The target was an ADP-ribosylation factor from Entamoeba, with this sequence: MFSLAKEVVSLCKKKPNPSLKIMIVGIDGAGKTHFEEYFGSIIGHIPLQEVYEMTTIGVNTKVIQYGGFELSLWDIGGTASFRNVWKRYLNESNCIIYCIDSSNEQRLNEAYDAFTEFKRSDNKDLPVCFVLTKSDQLHPTVDLSVKSFITTQSCVSSIKYFSIKTAHNEIPQVEDIADWCIQHALF

The starting design was an 89-residue minibinder: GEEEKRRRKEAREEVKRKFKPKMDKYLSKIDEKGDREVRNEAREVRRVFQRAAMLYMDTPPSNTKLRKAILEGLKEMVDEVEKIADKLN

The two are predicted to dock like this:
Amino acid sequence: MFSLAKEVVSLCKKKPNPSLKIMIVGIDGAGKTHFEEYFGSIIGHIPLQEVYEMTTIGVNTKVIQYGGFELSLWDIGGTASFRNVWKRYLNESNCIIYCIDSSNEQRLNEAYDAFTEFKRSDNKDLPVCFVLTKSDQLHPTVDLSVKSFITTQSCVSSIKYFSIKTAHNEIPQVEDIADWCIQHALF
Amino acid sequence: GEEEKRRRKEAREEVKRKFKPKMDKYLSKIDEKGDREVRNEAREVRRVFQRAAMLYMDTPPSNTKLRKAILEGLKEMVDEVEKIADKLN
């Protein structure tokens, strides 16, 4: 005998994968391309033919099937002239991945300022995942700086950070990033 | 409209209040102690859970029978994740 609850669960198993939109942002040189190569290579079969480029505004979109979701990754250019464009995508997004180059201490404050300015436009309180790129043998100074910055983001109710290296064997960490985004984008 | 957006937010908050603490607890244990196969099993249950939660947010409050059934399904899936996590003792 089927209960209505079991019928609901069965229907949810058969539904097409729902879509989540994830912004990937960071100042220029923040290692977004490196992170995206890890993300695409490790967690899914990213079709090369799904390249969607808006070369005039520097927005690239990739679609990945992972974790029972269709993840739409929106990589938005990080040069100073493009940073004002980031806010245009906030209302369409479910989660923010913010990349910071941990090998470049001199640009940390620039990365923090760009994030702070961008996040002021976020009236949805989107979850934020900080990804520290190029963190080979992460220096304590950079780690302390990022932790201090994150504690100043008390207005963001869902926040996490991960460090990734230039090395290729980080499968569990990239999956953890994707799992975190999925978990916090919905509830 | 605006009333539907408010109702969806209330439904989301209800699901978060009732189920998120346990889901987070058990999923964290599985992420920390589980091997790849155990983590994949839990991800499948999480996937169905999140779809059911979305259905709940889309179900009008007036449809009390369906809403109750969805909440029961959500609890069932939390219990399933708990069973997976308990295997890691």
């Amino acid at each position: 005998m089927f209960s209505l609850a079991k019928e609901v669960v069965s229907l949810c198993k058969k539904k097409p994968n729902p879509s989540l939109k994830i912004m990937i942002v960071g100042i220029d040189g923040a290692g977004k391309t490196h992170f995206e190569e890890y993300f695409g290579s490790i967690i899914g079969h990213i079709p090369l033919q799904e390249v969607y480029e808006m070369t005039t505004i520097g927005v690239n979109t990739k679609v990945i099937q992972y974790g029972g979701f269709e993840l739409s990754l929106w990589d938005i250019g990080g040069t100073a002239s493009f940073r004002n464009v980031w806010k245009r995508y906030l209302n369409e997004s479910n989660c923010i991945i913010y990349c910071i180059d941990s090998s470049n201490e001199q640009r940390l404050n620039e990365a923090y300022d760009a994030f702070t300015e961008f996040k002021r436009s976020d009236n949805k309180d989107l979850p934020v995942c900080f990804v520290l790129t190029k963190s080979d043998q992460l220096h304590p100074t950079v780690d302390l700086s990022v932790k201090s910055f994150i504690t100043t983001q008390s207005c963001v109710s869902s926040i996490k950070y991960f460090s990734i290296k230039t090395a290729h064997n980080e499968i569990p960490q990239v999956e953890d990033i994707a799992d975190w985004c999925i978990q916090h984008a919905l509830f | 409209g605006e009333e539907e957006k408010r109702r969806r937010k209330e439904a989301r908050e209800e699901v978060k209040r009732k189920f998120k603490p346990k889901m987070d607890k058990y999923l964290s244990k599985i992420d920390e102690k589980g091997d790849r196969e155990v983590r994949n099993e839990a991800r499948e249950v999480r996937r169905v859970f999140q779809r059911a939660a979305m259905l709940y947010m889309d179900t009008p409050p007036s449809n009390t029978k369906l809403r109750k059934a969805i909440l029961e399904g959500l609890k069932e899936m939390v219990d399933e994740v708990e069973k997976i996590a308990d295997k890691l003792n």

The site combined the target's N-terminal helix, a patch from Tyr66 to Phe69, and a C-terminal stretch running from acidic Glu175 and Asp179 to hydrophobic Leu186 and Phe187. Binder helix 2 lay across the middle, helix 1 met the C-terminal stretch, and helix 3 met the N-terminal helix.

All structures and binding effects here are computed predictions, not experimental findings. Each candidate carried mutations in the best binder so far, called the baseline.

## Candidate 1: positions 47 and 77

This candidate changed arginine 47 to aspartate and methionine 77 to isoleucine. Arg47, on helix 2, had rested against target Gly67 and Gly68, while Met77, on helix 3, grazed target Val9. With both applied, predicted binding was reduced. No reliable pose emerged, leaving the cause unclear, though an aspartate may have suited this partly acidic site poorly.

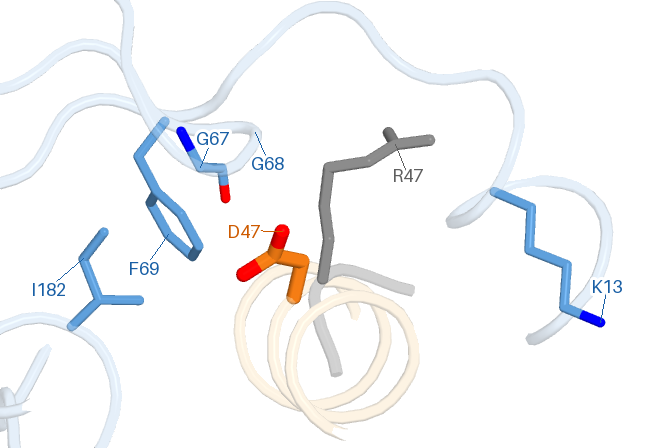
Arginine 47 to aspartate, with the old side chain gray, the new one orange, and target residues including Gly67 and Gly68 blue. These views use one predicted model apiece and draw its polar contacts as dashes; some don't hold up in repeat predictions, and the text doesn't count them.

## Candidate 2: position 74

Leucine 74 to isoleucine altered a helix 3 residue with no lasting target contact. The variant was a stronger predicted binder and became the baseline. Ile74 made no steady contact either, but binder Arg46 moved its hydrogen bonding from target Asp179 to Gln183, and binder Arg47 engaged target Tyr66. Different packing inside the binder may have adjusted helix 2.

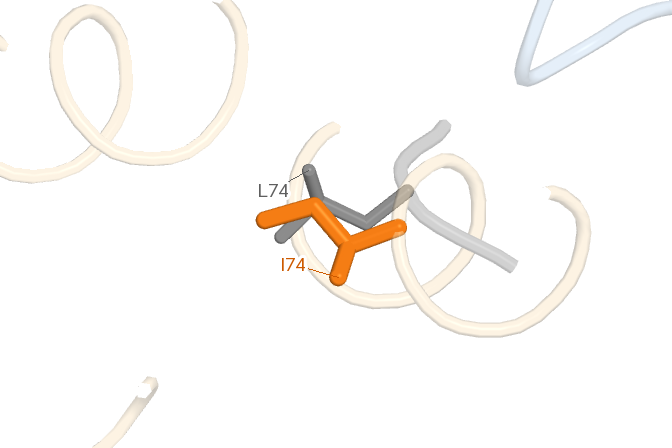
Leucine 74 to isoleucine, with no target residue near enough to draw.

## Candidate 3: positions 47 and 51

Arginine 47 to lysine accompanied arginine 51 to lysine, both on helix 2. Arg47 had contacted target Tyr66, Gly67 and Asp179. Arg51 had hydrogen-bonded to the backbone of target Cys12 and Gly68, also packing against Pro18 and Phe69. Relative to the baseline, the pair made the modelled interaction weaker.

The pose shifted, with Lys47 keeping only target Gly67 and Lys51 trading its backbone bonds for a bond to target Asn17. Lysine probably could not bridge partners as arginine's broad guanidinium group did.

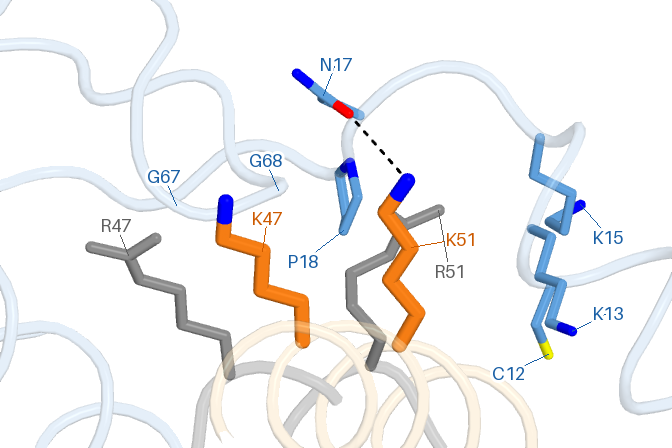
Arginines 47 and 51 to lysine, near target Cys12, Asn17, Gly67 and Gly68.

## Candidate 4: positions 12 and 51

Next came arginine 12 to leucine and arginine 51 to methionine. Arg12, on helix 1, had brushed target Leu186 and Phe187, while Arg51 bridged target Cys12 and Gly68. Against the target, this variant was predicted to perform worse than the baseline. Leu12 packed against target Phe187, and Met51 against target Cys12 and Phe69. Methionine's side chain cannot donate hydrogen bonds, a loss that may have outweighed the new packing.

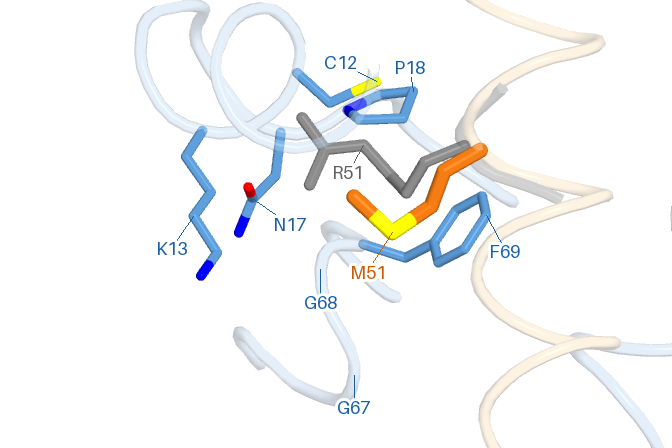
Arginine 51 to methionine, beside target Cys12, Gly68 and Phe69.

## Candidate 5: position 58

Aspartate 58 to asparagine removed a charge from a helix 2 residue with no persistent target contact. With it applied, computed binding was sharply reduced, and the binder could not be placed with confidence. The contacts did not explain this result.

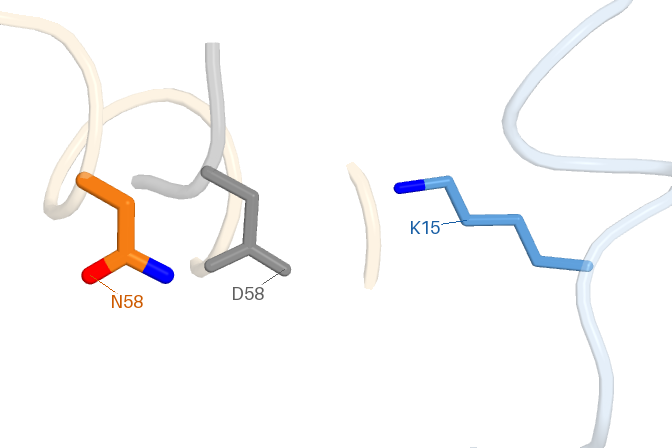
Aspartate 58 to asparagine, near target Lys15.

## Candidate 6: positions 36 and 76

The mutations were arginine 36 to leucine and glutamate 76 to asparagine. Arg36, on helix 2, had touched target Pro172. Glu76, on helix 3, had packed against target Leu4 and hydrogen-bonded to the backbone of Leu4 and Ala5. The variant was about equal in predicted binding, and the baseline stayed.

In a shifted pose, Leu36 lacked a steady partner, while Asn76 still lay against target Leu4. New packing elsewhere, including binder Val48 against target Val8, may have offset the losses.

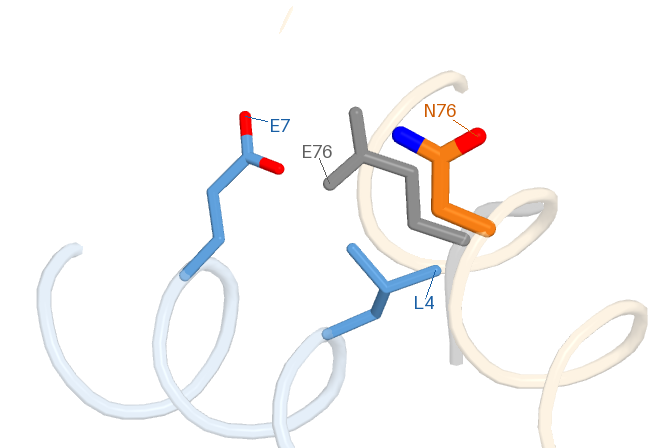
Glutamate 76 to asparagine near target Leu4 and Glu7, with the old binder overlaid on the new pose.

## Candidate 7: position 76

Glutamate 76 to glycine removed the side chain that met target Leu4 and Ala5. Relative to the baseline, it made the predicted interaction weaker. Gly76 only skimmed target Leu4, and binder Glu72 lost its packing there. Since asparagine had been tolerated, the likely cost was lost packing or glycine's tendency to loosen helices, more than lost charge.

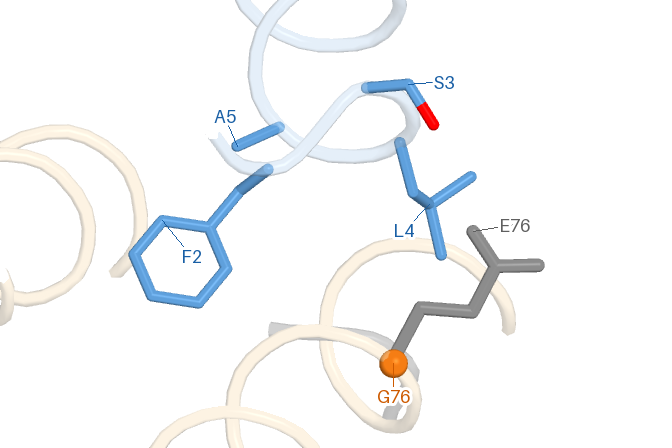
Glutamate 76 to glycine, beside target Leu4 and Ala5.

## Candidate 8: positions 51 and 69

Arginine 51 to aspartate was paired with alanine 69 to aspartate. Arg51 had bonded to the target's backbone, and Ala69, on helix 3, had lightly touched target Leu4 and Val8. Against the target, the variant was predicted to perform far worse than the baseline. No dependable pose was found. Either mutation could have been responsible, since aspartate suits neither backbone carbonyls nor hydrophobic neighbors.

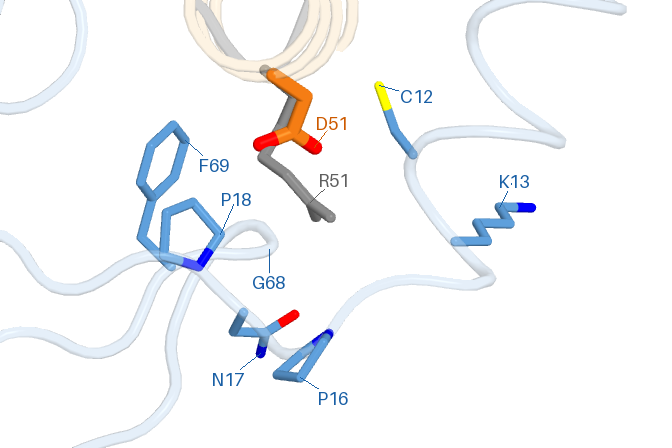
Arginine 51 to aspartate near target Cys12 and Gly68, with the variant overlaid on the earlier pose.

## Candidate 9: positions 51 and 80

This candidate combined arginine 51 to glutamine with glutamate 80 to leucine. Arg51 had linked target Cys12 and Gly68, while Glu80, on helix 3, had no regular target partner. With both applied, modelled binding was reduced. Gln51 kept the backbone bond to target Gly68 but not to Cys12. Leu80 reached target Phe2, apparently without compensating.

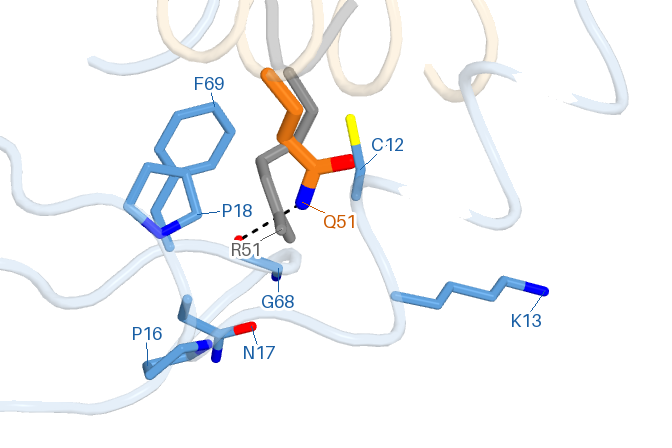
Arginine 51 to glutamine, beside target Cys12, Gly68 and Phe69.

## Candidate 10: position 51

Here arginine 51 to glutamine came alone, at the same spot between target Cys12 and Gly68. The variant was a weaker predicted binder than the baseline. Gln51 again lacked the bond to target Cys12 and the packing against Pro18. This isolated a cost at position 51, probably because glutamine lacks arginine's reach, charge and spread of hydrogen-bond donors.

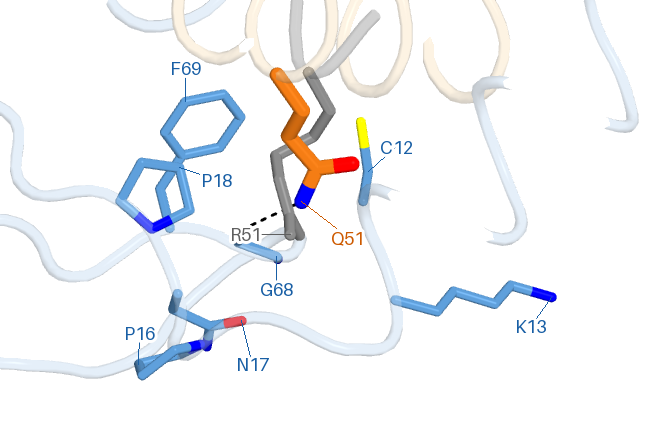
Arginine 51 to glutamine, with target Cys12, Pro18 and Gly68.

## Candidate 11: position 55

Leucine 55 to aspartate replaced a helix 2 residue nestled against target Leu11, Cys12 and Lys15. Relative to the baseline, it made the computed interaction far weaker. There was no trustworthy pose, but pressing a charge into a largely nonpolar contact was a plausible cause.

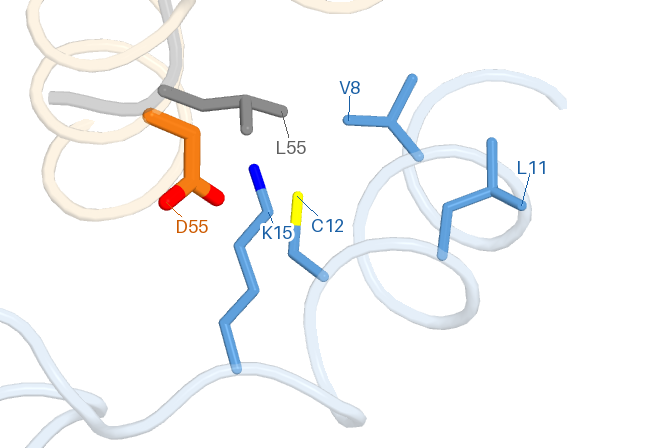
Leucine 55 to aspartate, beside target Leu11, Cys12 and Lys15.

## Candidate 12: positions 55 and 73

Leucine 55 to tryptophan came with glycine 73 to methionine. Leu55 had met target Leu11, Cys12 and Lys15, and Gly73, on helix 3, had grazed target Leu4, Ala5 and Val8. Against the target, the variant was predicted to fare far worse than the baseline, and its placement was uncertain. Either larger side chain may have crowded the target's N-terminal helix.

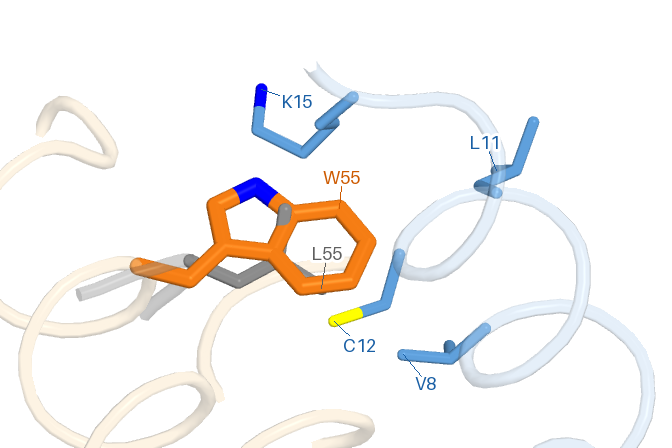
Leucine 55 to tryptophan, near target Val8, Leu11, Cys12 and Lys15.

## Candidate 13: positions 43 and 47

Helix 2 received arginine 43 to leucine and arginine 47 to serine. Arg43 had formed salt bridges with target Glu175, Asp176 and Asp179, and Arg47 had contacted target Tyr66, Gly67 and Asp179. With both applied, predicted binding was enhanced, and this became the baseline.

The pose shifted, setting Leu43 against target Gly67 and Ile182, and Ser47 against target Gly68 and Phe69. Binder Arg36 took over salt bridges to target Glu175 and Asp179. Shorter side chains may have allowed a closer fit, though neither mutation could be credited alone.

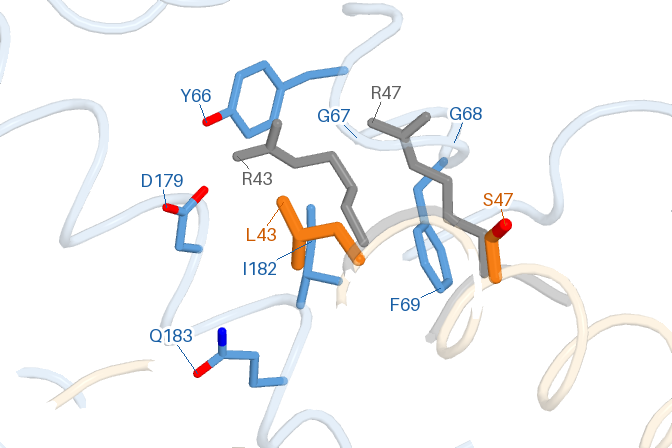
Arginine 43 to leucine and arginine 47 to serine near target Gly67, Gly68, Phe69 and Ile182, with the old binder overlaid on the new pose.

## Candidate 14: positions 46 and 51

Arginine 46 to threonine was joined by arginine 51 to tyrosine. Arg46, on helix 2, had packed against target Phe69 and bonded to the backbone of Ile182 and Ala185. Arg51 had bonded to target Asn17 and the backbone of Cys12 and Lys13. The variant was a far weaker predicted binder than the baseline.

The binder moved, leaving Thr46 against target Gln183 and Tyr51 against target Val9 and Pro18. Neither kept the hydrogen bonds, which probably left helix 2 poorly anchored.

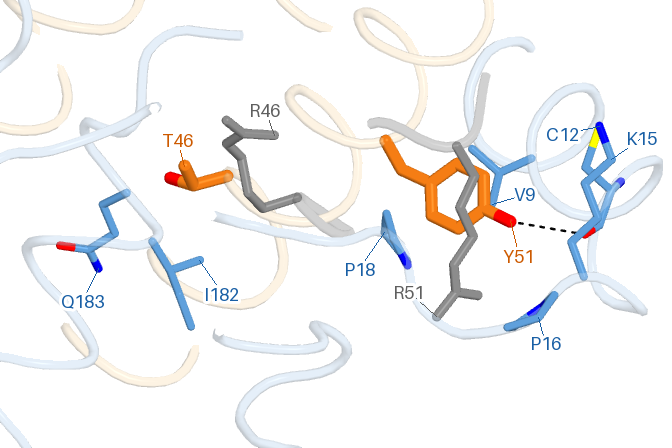
Arginine 46 to threonine and arginine 51 to tyrosine, near target Val9, Pro18 and Gln183.

## Candidate 15: position 31

Aspartate 31 to phenylalanine changed a helix 1 residue in glancing contact with target Lys160, Asp179 and Gln183. Relative to the baseline, it made the predicted interaction far stronger, and it was carried forward.

Phe31 packed against target Asp179 and Gln183, while binder Lys20, Asp24 and Ser28 gained hydrogen bonds with that glutamine. Replacing a negative charge near an acidic surface with a broad ring likely eased repulsion and helped seat helix 1.

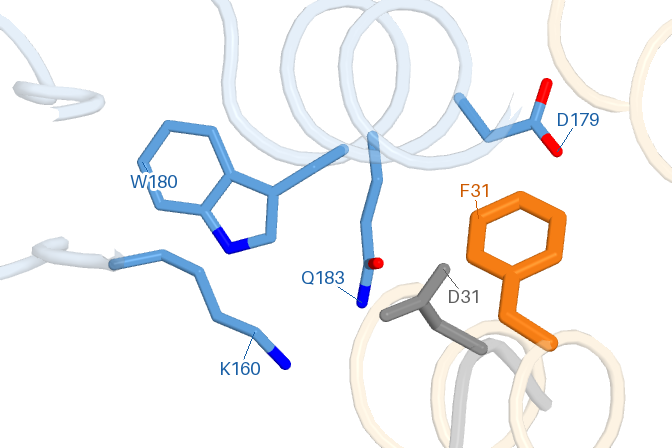
Aspartate 31 to phenylalanine, beside target Asp179, Trp180 and Gln183.

## Candidate 16: position 55

Leucine 55 to isoleucine altered a residue that now only brushed target Val8 and Cys12. Against the target, the variant performed on par with the baseline in the predictions and was not kept. Ile55 packed against target Lys15, and binder Arg51 traded backbone bonds with target Cys12, Lys13 and Lys15 for bonding to Pro16. Similar size and hydrophobicity probably made the swap tolerable.

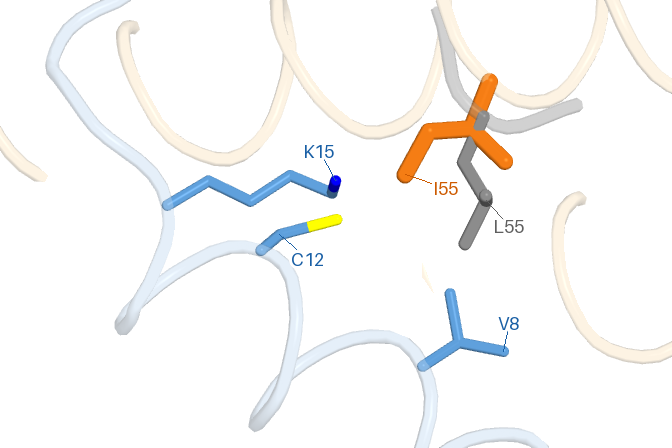
Leucine 55 to isoleucine, near target Val8, Cys12 and Lys15.

## Candidate 17: positions 24 and 76

This candidate changed aspartate 24 to asparagine and glutamate 76 to aspartate. Asp24, on helix 1, had bonded to target Gln183 through its own backbone, and Glu76 now only skimmed target Ala5, Lys6 and Val9. With both applied, expected binding was maintained, and the baseline stayed. Asn24 kept the backbone bond, while Asp76 had no steady contact. Neither original side chain seemed to contribute much in this pose.

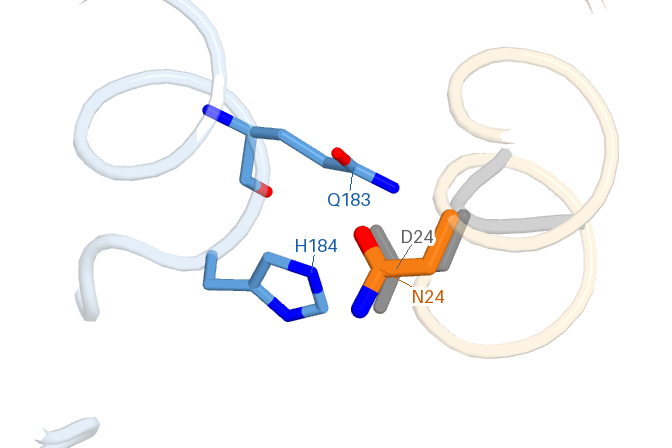
Aspartate 24 to asparagine, beside target Gln183 and His184.

## Candidate 18: position 31

Phenylalanine 31 to threonine replaced the ring lying against target Asp179 and Gln183. The variant was a far weaker predicted binder than the baseline. Thr31 hydrogen-bonded to target Gln183 but lacked the packing, and binder Lys16 and Met57 lost their packing against target Phe187. Because threonine is also uncharged, phenylalanine's advantage probably depended on its large surface, beyond any relief of repulsion.

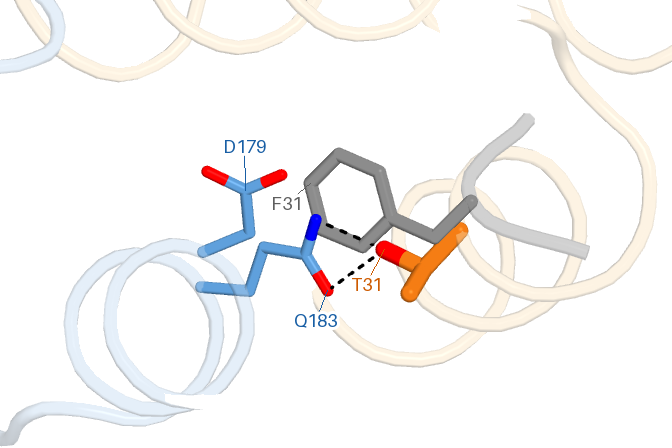
Phenylalanine 31 to threonine, beside target Asp179 and Gln183.

## What the predictions favored

The best design was candidate 15, predicted to bind far better than the start. It carried leucine 74 to isoleucine, arginine 43 to leucine, arginine 47 to serine and aspartate 31 to phenylalanine.

Its sequence was: GEEEKRRRKEAREEVKRKFKPKMDKYLSKIFEKGDREVRNEALEVRSVFQRAAMLYMDTPPSNTKLRKAILEGIKEMVDEVEKIADKLN

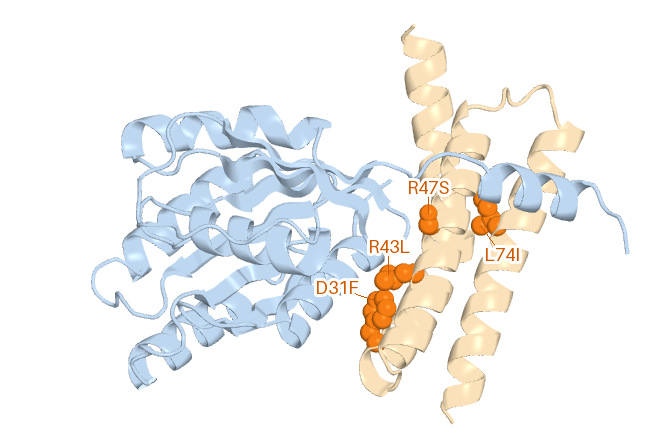
The final complex, with the target pale blue, the binder pale orange, and side chains that differ from the start as orange spheres.

On binder helix 2, the predictions favored arginine at 51, reaching the target's backbone around Cys12, although its exact partners could vary. Leu43 and Ser47 were favored together against the target's Tyr66 to Phe69 patch. Binder Arg46 bonded to the backbone of target Ile182, while binder Arg36 and Arg39 paired with the target's acidic helix.

On helix 1, they favored a large aromatic side chain at 31 against target Asp179 and Gln183. Nearby, binder residues including Lys16, Lys20, Phe49 and Met57 surrounded target Phe187. Elsewhere in the binder, they favored a medium-sized hydrophobic residue at 55, and both Ile74 and Asp58 despite their lack of steady target contact.

The mutations to avoid, by these predictions, were any tested replacement of Arg51, aspartate at 55, asparagine at 58, a small polar residue at 31 and, at least in the earlier pose, glycine at 76. Added bulk or negative charge facing the target's N-terminal helix also looked unfavorable, though much of that evidence came from paired mutations.